Scientist: The target is a stress-response A/B barrel domain-containing protein from Pezizomycotina: MAANTVVHIVLLQFTEGTASDAVKPLCDAFIKLKDTCIHPETQKPYILSIKGGFDNSIEDLQHGYTHAFVLEFATTWDRDYYVEKDPAHQVFKGALKAGGLANVTVVDFTDGVY

The starting nanobody is: EVQLVESGGGLVQPGGSLTLSCAASGSVSNFYIIAWYRQAPGKKRELVAGIIAGSHIFYMDSVKGRFTISRDNAKNSVYLQMNSLRAEDTAVYYCAAIEWVNGRATFYWGQGTLVTVSS

Colleague: All structures and binding effects here are computed, with nothing measured at the bench.

Scientist: Numbering each chain sequentially, what does Ile52Thr do in the nanobody's CDR2?

Colleague: It is predicted to be damaging, so the starting design remains our reference, the best so far. Ile52 grazes the target's Ala29, Phe92 and Ala95. The variant cannot be placed reliably, but a small polar residue may suit that greasy patch poorly.

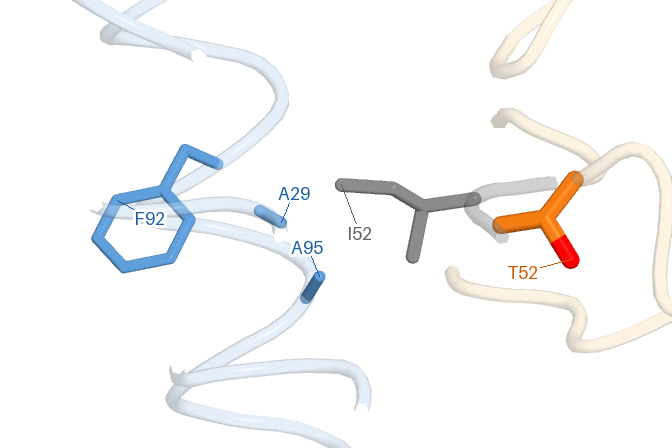
Ile52Thr is overlaid on the reference pose, with the old side chain gray, the new one orange, and target Ala29, Phe92 and Ala95 blue. These views use one predicted model apiece and draw its polar contacts as dashes; the description keeps to bonds found in a majority of the models.

Scientist: What about Phe58Val/Ala105His, in CDR2 and CDR3?

Colleague: That pair is predicted to be severely damaging. Phe58 covers target Val91, Gly94, Ala95 and Ala98, while Ala105 meets target Thr36. Valine may cover too little of that helix, but no dependable pose emerges, and either mutation could be responsible.

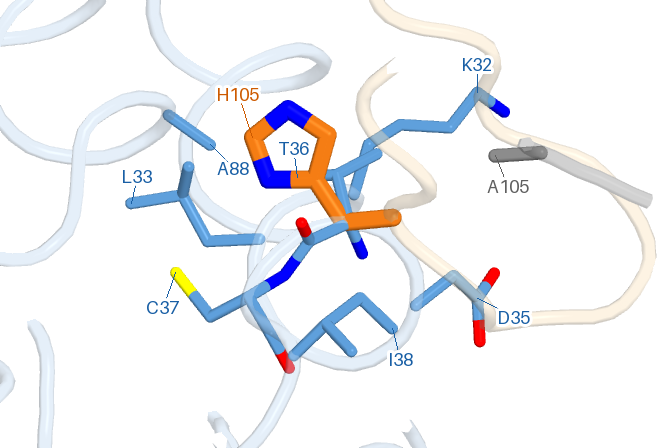
Ala105His is overlaid on the reference pose near target Asp35, Thr36 and Ile38.

Scientist: And Phe58Leu alone?

Colleague: Damaging, the prediction says. Leucine keeps the hydrophobic character, yet the variant's placement is uncertain. A flat ring probably lies better over the target's small Gly94 and Ala95 than a branched chain does.

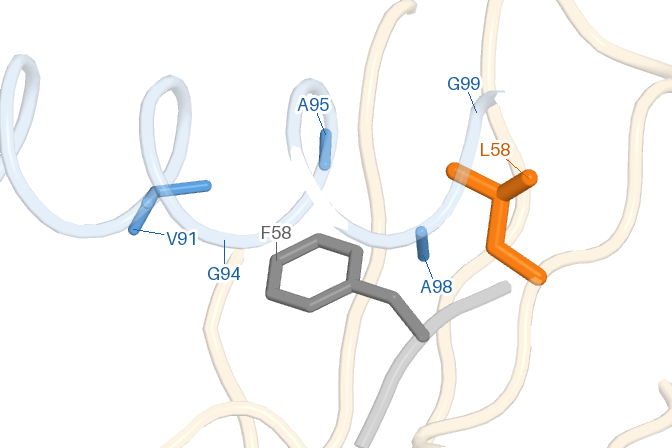
Phe58Leu is shown with target Val91, Gly94, Ala95 and Ala98.

Scientist: How does Tyr32Trp fare in CDR1?

Colleague: It is predicted to be strongly advantageous and becomes the reference. Tyrosine touches target Ala29 and Lys32; tryptophan keeps only Lys32, whose long side chain may suit the broader ring. Elsewhere, the binder's Ile52 gains target Phe92, while target Pro87 loses a backbone hydrogen bond from binder Tyr37 and contact with binder Trp109. The benefit may therefore involve a wider resettling.

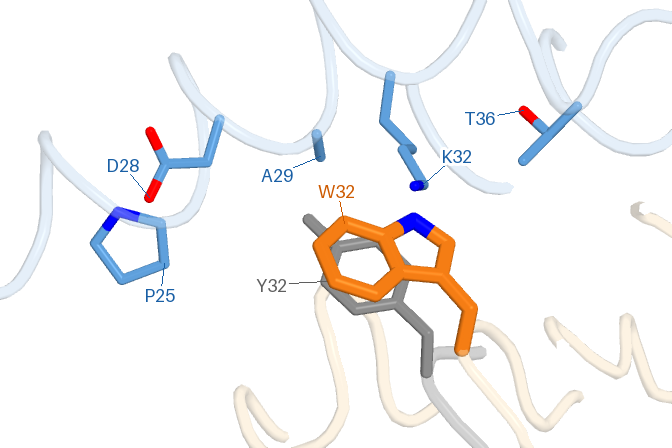
Tyr32Trp appears beside target Ala29 and Lys32.

Scientist: With Trp32 in place, what does Ile52Phe do?

Colleague: The predicted effect is very damaging. Isoleucine now nestles against target Ala29, Val91, Phe92 and Ala95. Phenylalanine trades Val91 and Phe92 for Pro25 and Leu26, suggesting that the ring is too bulky for the original niche.

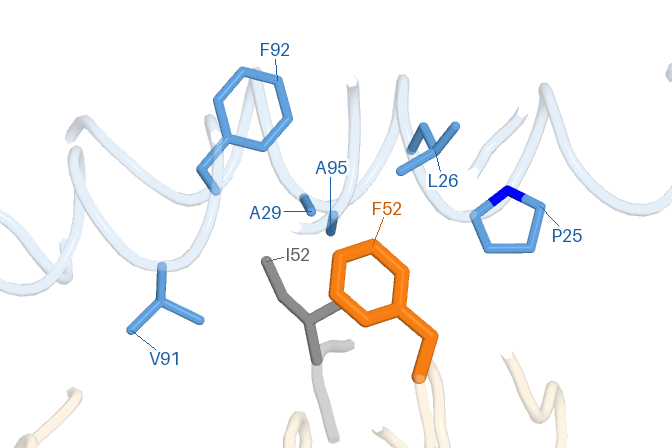
Ile52Phe is shown among target Pro25, Leu26, Ala29, Val91, Phe92 and Ala95.

Scientist: And Ile52Thr/Ala105Arg?

Colleague: Together they are predicted to be highly damaging. Threonine shortens the side chain in that hydrophobic niche, and arginine puts bulk and charge where alanine meets target Thr36. Without a trustworthy pose, their new contacts are unknown.

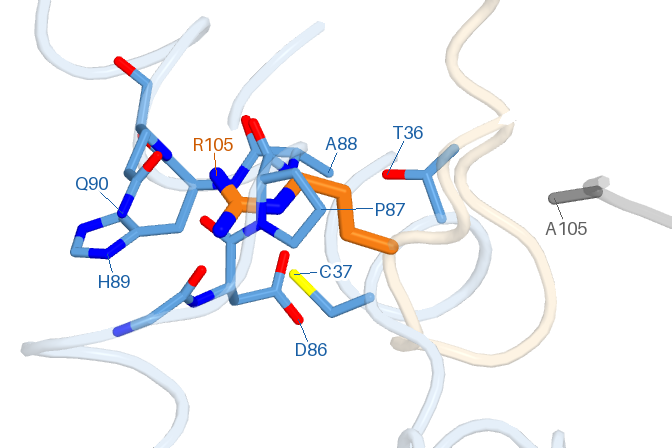
Ala105Arg is overlaid on the reference pose near target Thr36, Asp86 and Pro87.

Scientist: What happens with Ala53Met/Trp100Leu, in CDR2 and CDR3?

Colleague: This trial is predicted to be advantageous, and both mutations join the reference. Ala53 touches target Pro25, whereas the longer methionine reaches Asp28, Ala29 and Lys32. Trp100 rests on target Lys32 and Asp35, while leucine only brushes Lys32. The binder's Ile52 also loses target Ala29 and Phe92, and its Ile98 loses target Thr36. These contacts do not clearly explain the gain, and neither mutation can claim it alone.

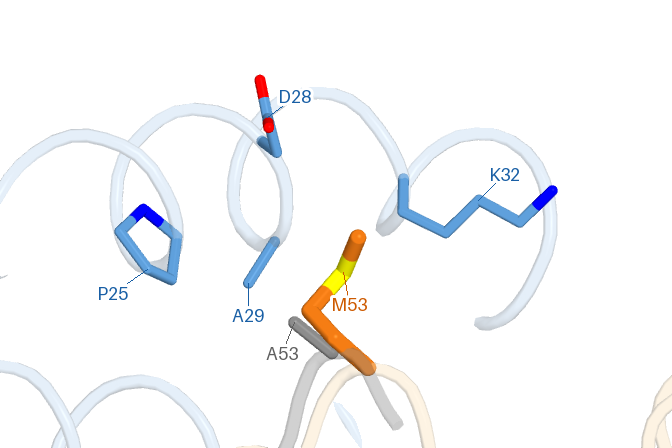
Ala53Met is drawn with target Pro25, Asp28, Ala29 and Lys32.

Scientist: How about Phe58Tyr?

Colleague: It is expected to be severely damaging. The ring survives, but no convincing pose does. Perhaps the added hydroxyl finds neither room nor a partner on the nonpolar surface around target Ala95 and Ala98.

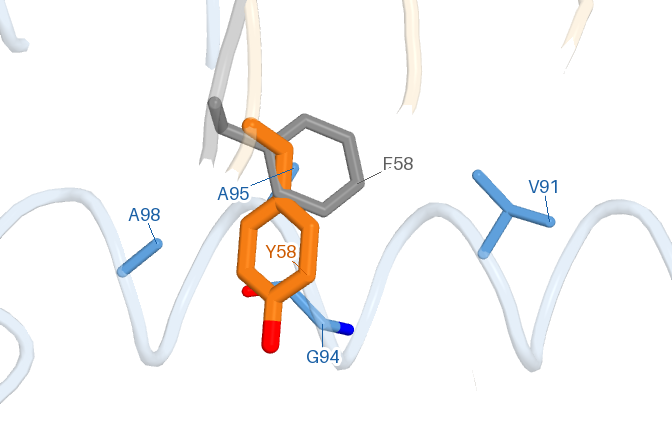
Phe58Tyr is overlaid on the reference pose against target Val91, Gly94, Ala95 and Ala98.

Scientist: And Phe58Ile?

Colleague: That too is predicted to be very damaging. Its binding geometry is unresolved, but as with leucine, hydrophobicity alone seems unable to replace the ring's fit along the target helix.

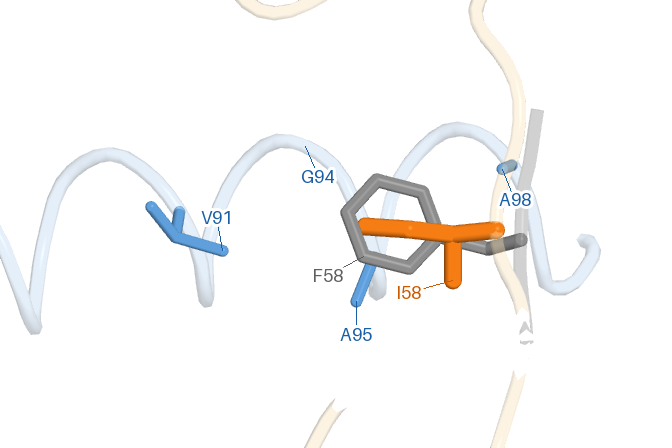
Phe58Ile is overlaid on the reference pose beside target Val91, Gly94, Ala95 and Ala98.

Scientist: What does Ile98Leu do in CDR3?

Colleague: It comes out as advantageous in the prediction, so Leu98 enters the reference. Its contact moves from target Ala88 to Thr36. The two side chains are the same size, so the position of the branch probably determines the better fit.

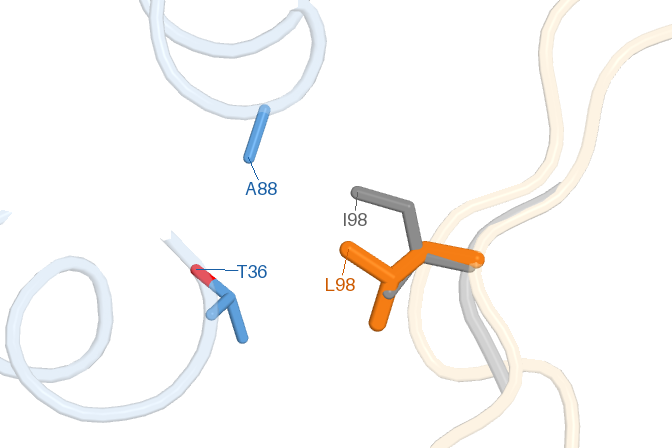
Ile98Leu is shown with target Thr36 and Ala88.

Scientist: And Ala105His by itself?

Colleague: The model predicts a damaging effect. Alanine now touches target Thr36 and the loop residue Ile38, and histidine retains only Ile38. A methyl group may tuck in where a ring cannot.

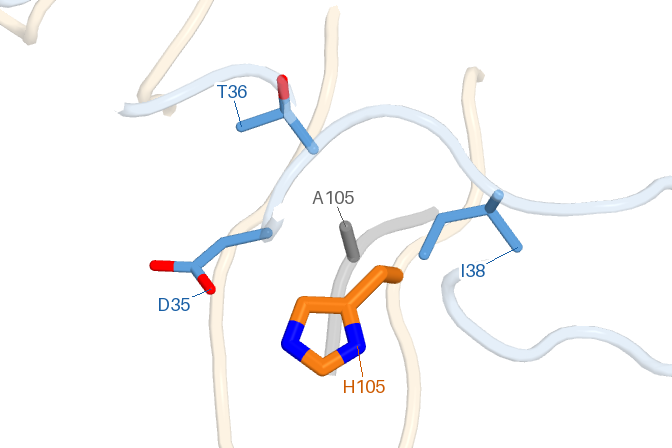
Ala105His appears near target Asp35, Thr36 and Ile38.

Scientist: What about Ile33Trp/His56Trp, in CDR1 and CDR2?

Colleague: They are predicted to be strongly damaging. Position 33 keeps target Ala88 and Val91 and adds Pro87. Position 56 leaves target Pro25 for Ala22, Leu26, Ala95 and Gly99. Binder Tyr37 even gains a hydrogen bond to target Gln90. However, the binder's Ile52 loses target Ala95, and its Met53 loses target Asp28 and Lys32, so the large rings may displace their neighbours.

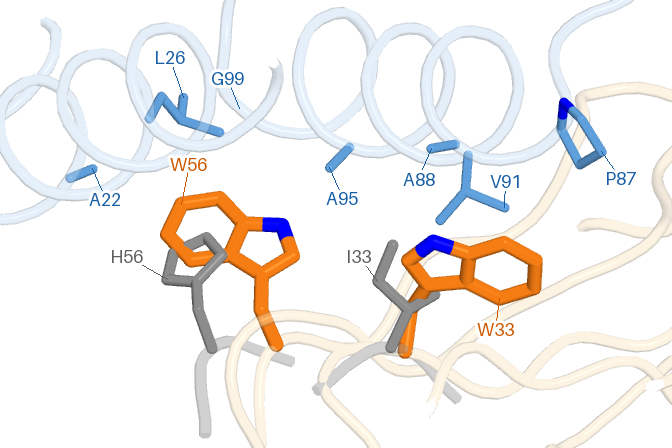
Ile33Trp/His56Trp is shown with target Ala22, Leu26, Pro87, Val91 and Ala95.

Scientist: How does Phe107Val fare in CDR3?

Colleague: A very damaging result is predicted. Phenylalanine rests against target Pro87, which valine scarcely reaches. Aromatic faces pair well with proline rings, and losing that pairing is the likely cost.

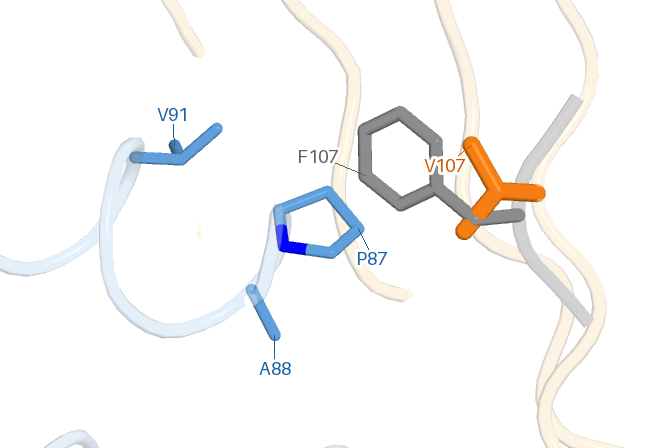
Phe107Val is drawn beside target Pro87, Ala88 and Val91.

Scientist: And Trp32Glu/Met53Phe?

Colleague: That combination is predicted to be damaging. Position 32 moves from target Lys32 to Thr36, so glutamate forms no salt bridge with the lysine. Position 53 keeps target Ala29 and Lys32 but swaps Asp28 for Leu33 and Thr36. Losing tryptophan's ring is a plausible cause, though this trial does not isolate it.

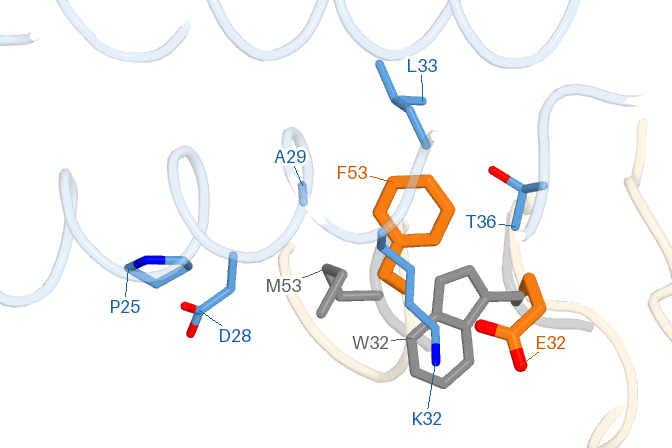
Trp32Glu/Met53Phe appears with target Asp28, Ala29, Lys32, Leu33 and Thr36.

Scientist: What does Met53Gly do?

Colleague: It is predicted to be tolerated, with essentially no change, and the reference keeps methionine. Glycine gives up target Asp28, Ala29 and Lys32. Possibly compensating, binder Ile52 exchanges target Ala95 for Ala29 and Phe92, and binder Phe107 gains target Val91. Methionine's contacts therefore look dispensable.

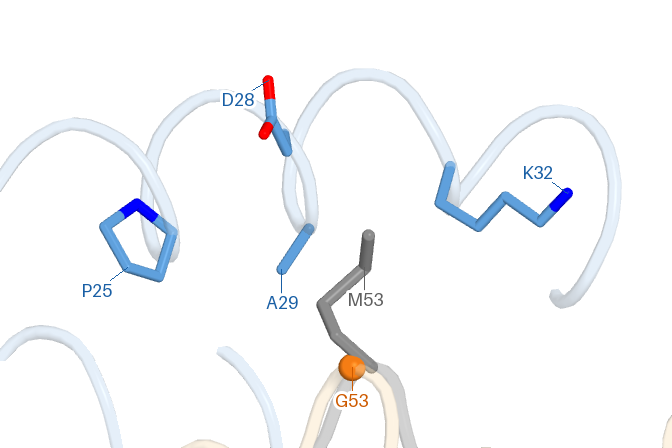
Met53Gly is shown near target Pro25, Asp28, Ala29 and Lys32.

Scientist: How about Phe58Ile/Ala105Arg?

Colleague: Severely damaging, according to the prediction. Isoleucine keeps target Val91, Gly94 and Ala95 but misses Ala98. Arginine leaves target Thr36, keeps Ile38, reaches Pro45 and forms a salt bridge with Asp35. That charge pair apparently cannot make up for Phe58Ile, which fares very poorly alone as well.

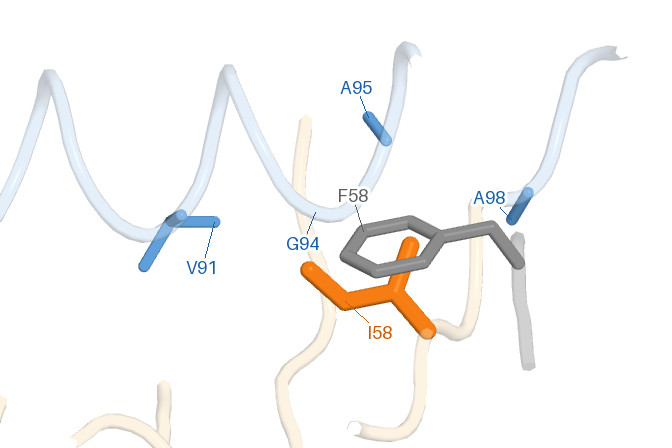
Phe58Ile is drawn against target Val91, Gly94, Ala95 and Ala98.

Scientist: And Ala35Tyr/Leu98Asp, in CDR1 and CDR3?

Colleague: The pair is predicted to be highly damaging. In the reference, Ala35 just skims target Val91, and Leu98 meets target Thr36. Tyrosine might crowd the interface and aspartate might bury a charge, but there is no reliable pose to confirm either.

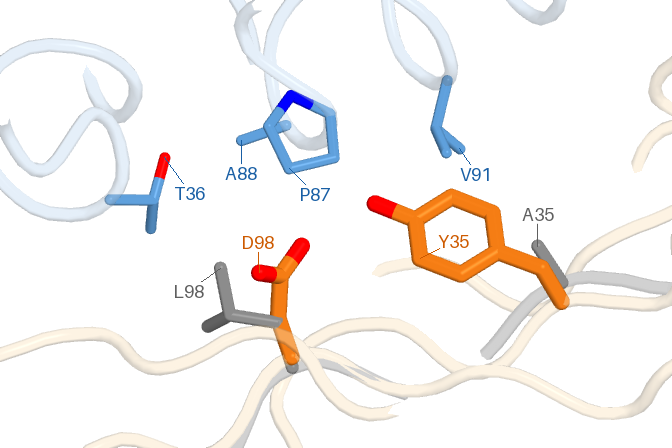
Ala35Tyr/Leu98Asp is overlaid on the reference pose near target Thr36, Pro87, Ala88 and Val91.

Scientist: Which design is best overall?

Colleague: The one carrying Tyr32Trp/Ala53Met/Ile98Leu/Trp100Leu. It is predicted to be far better than the start, with a confidently modelled interface: EVQLVESGGGLVQPGGSLTLSCAASGSVSNFWIIAWYRQAPGKKRELVAGIIMGSHIFYMDSVKGRFTISRDNAKNSVYLQMNSLRAEDTAVYYCAALELVNGRATFYWGQGTLVTVSS

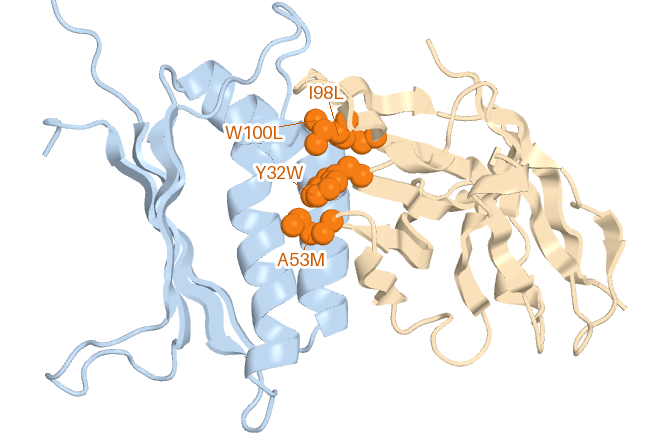
The final complex shows the target in pale blue and the binder in pale orange, with side chains that differ from the start as orange spheres.

Scientist: So what does this target want from a binder?

Colleague: The predictions favor closely fitted, largely nonpolar contact with its helices. Aromatic binder residues appear to carry the interface: Phe58 over target Val91, Gly94, Ala95 and Ala98, Phe107 on target Pro87, and Trp32 against target Lys32. Around them, the predictions prefer medium aliphatic side chains in the binder's Ile52 and Leu98, and a small one in its Ala105. Position 53 accepts methionine or glycine, and position 100 can do without tryptophan.

They argue against a branched chain or an added hydroxyl at 58, threonine or phenylalanine at 52, shrinking 107 and enlarging 105. Added bulk at 33, 35 and 56, and acidic residues at 32 and 98, also look unfavorable, though that evidence comes only from paired mutations.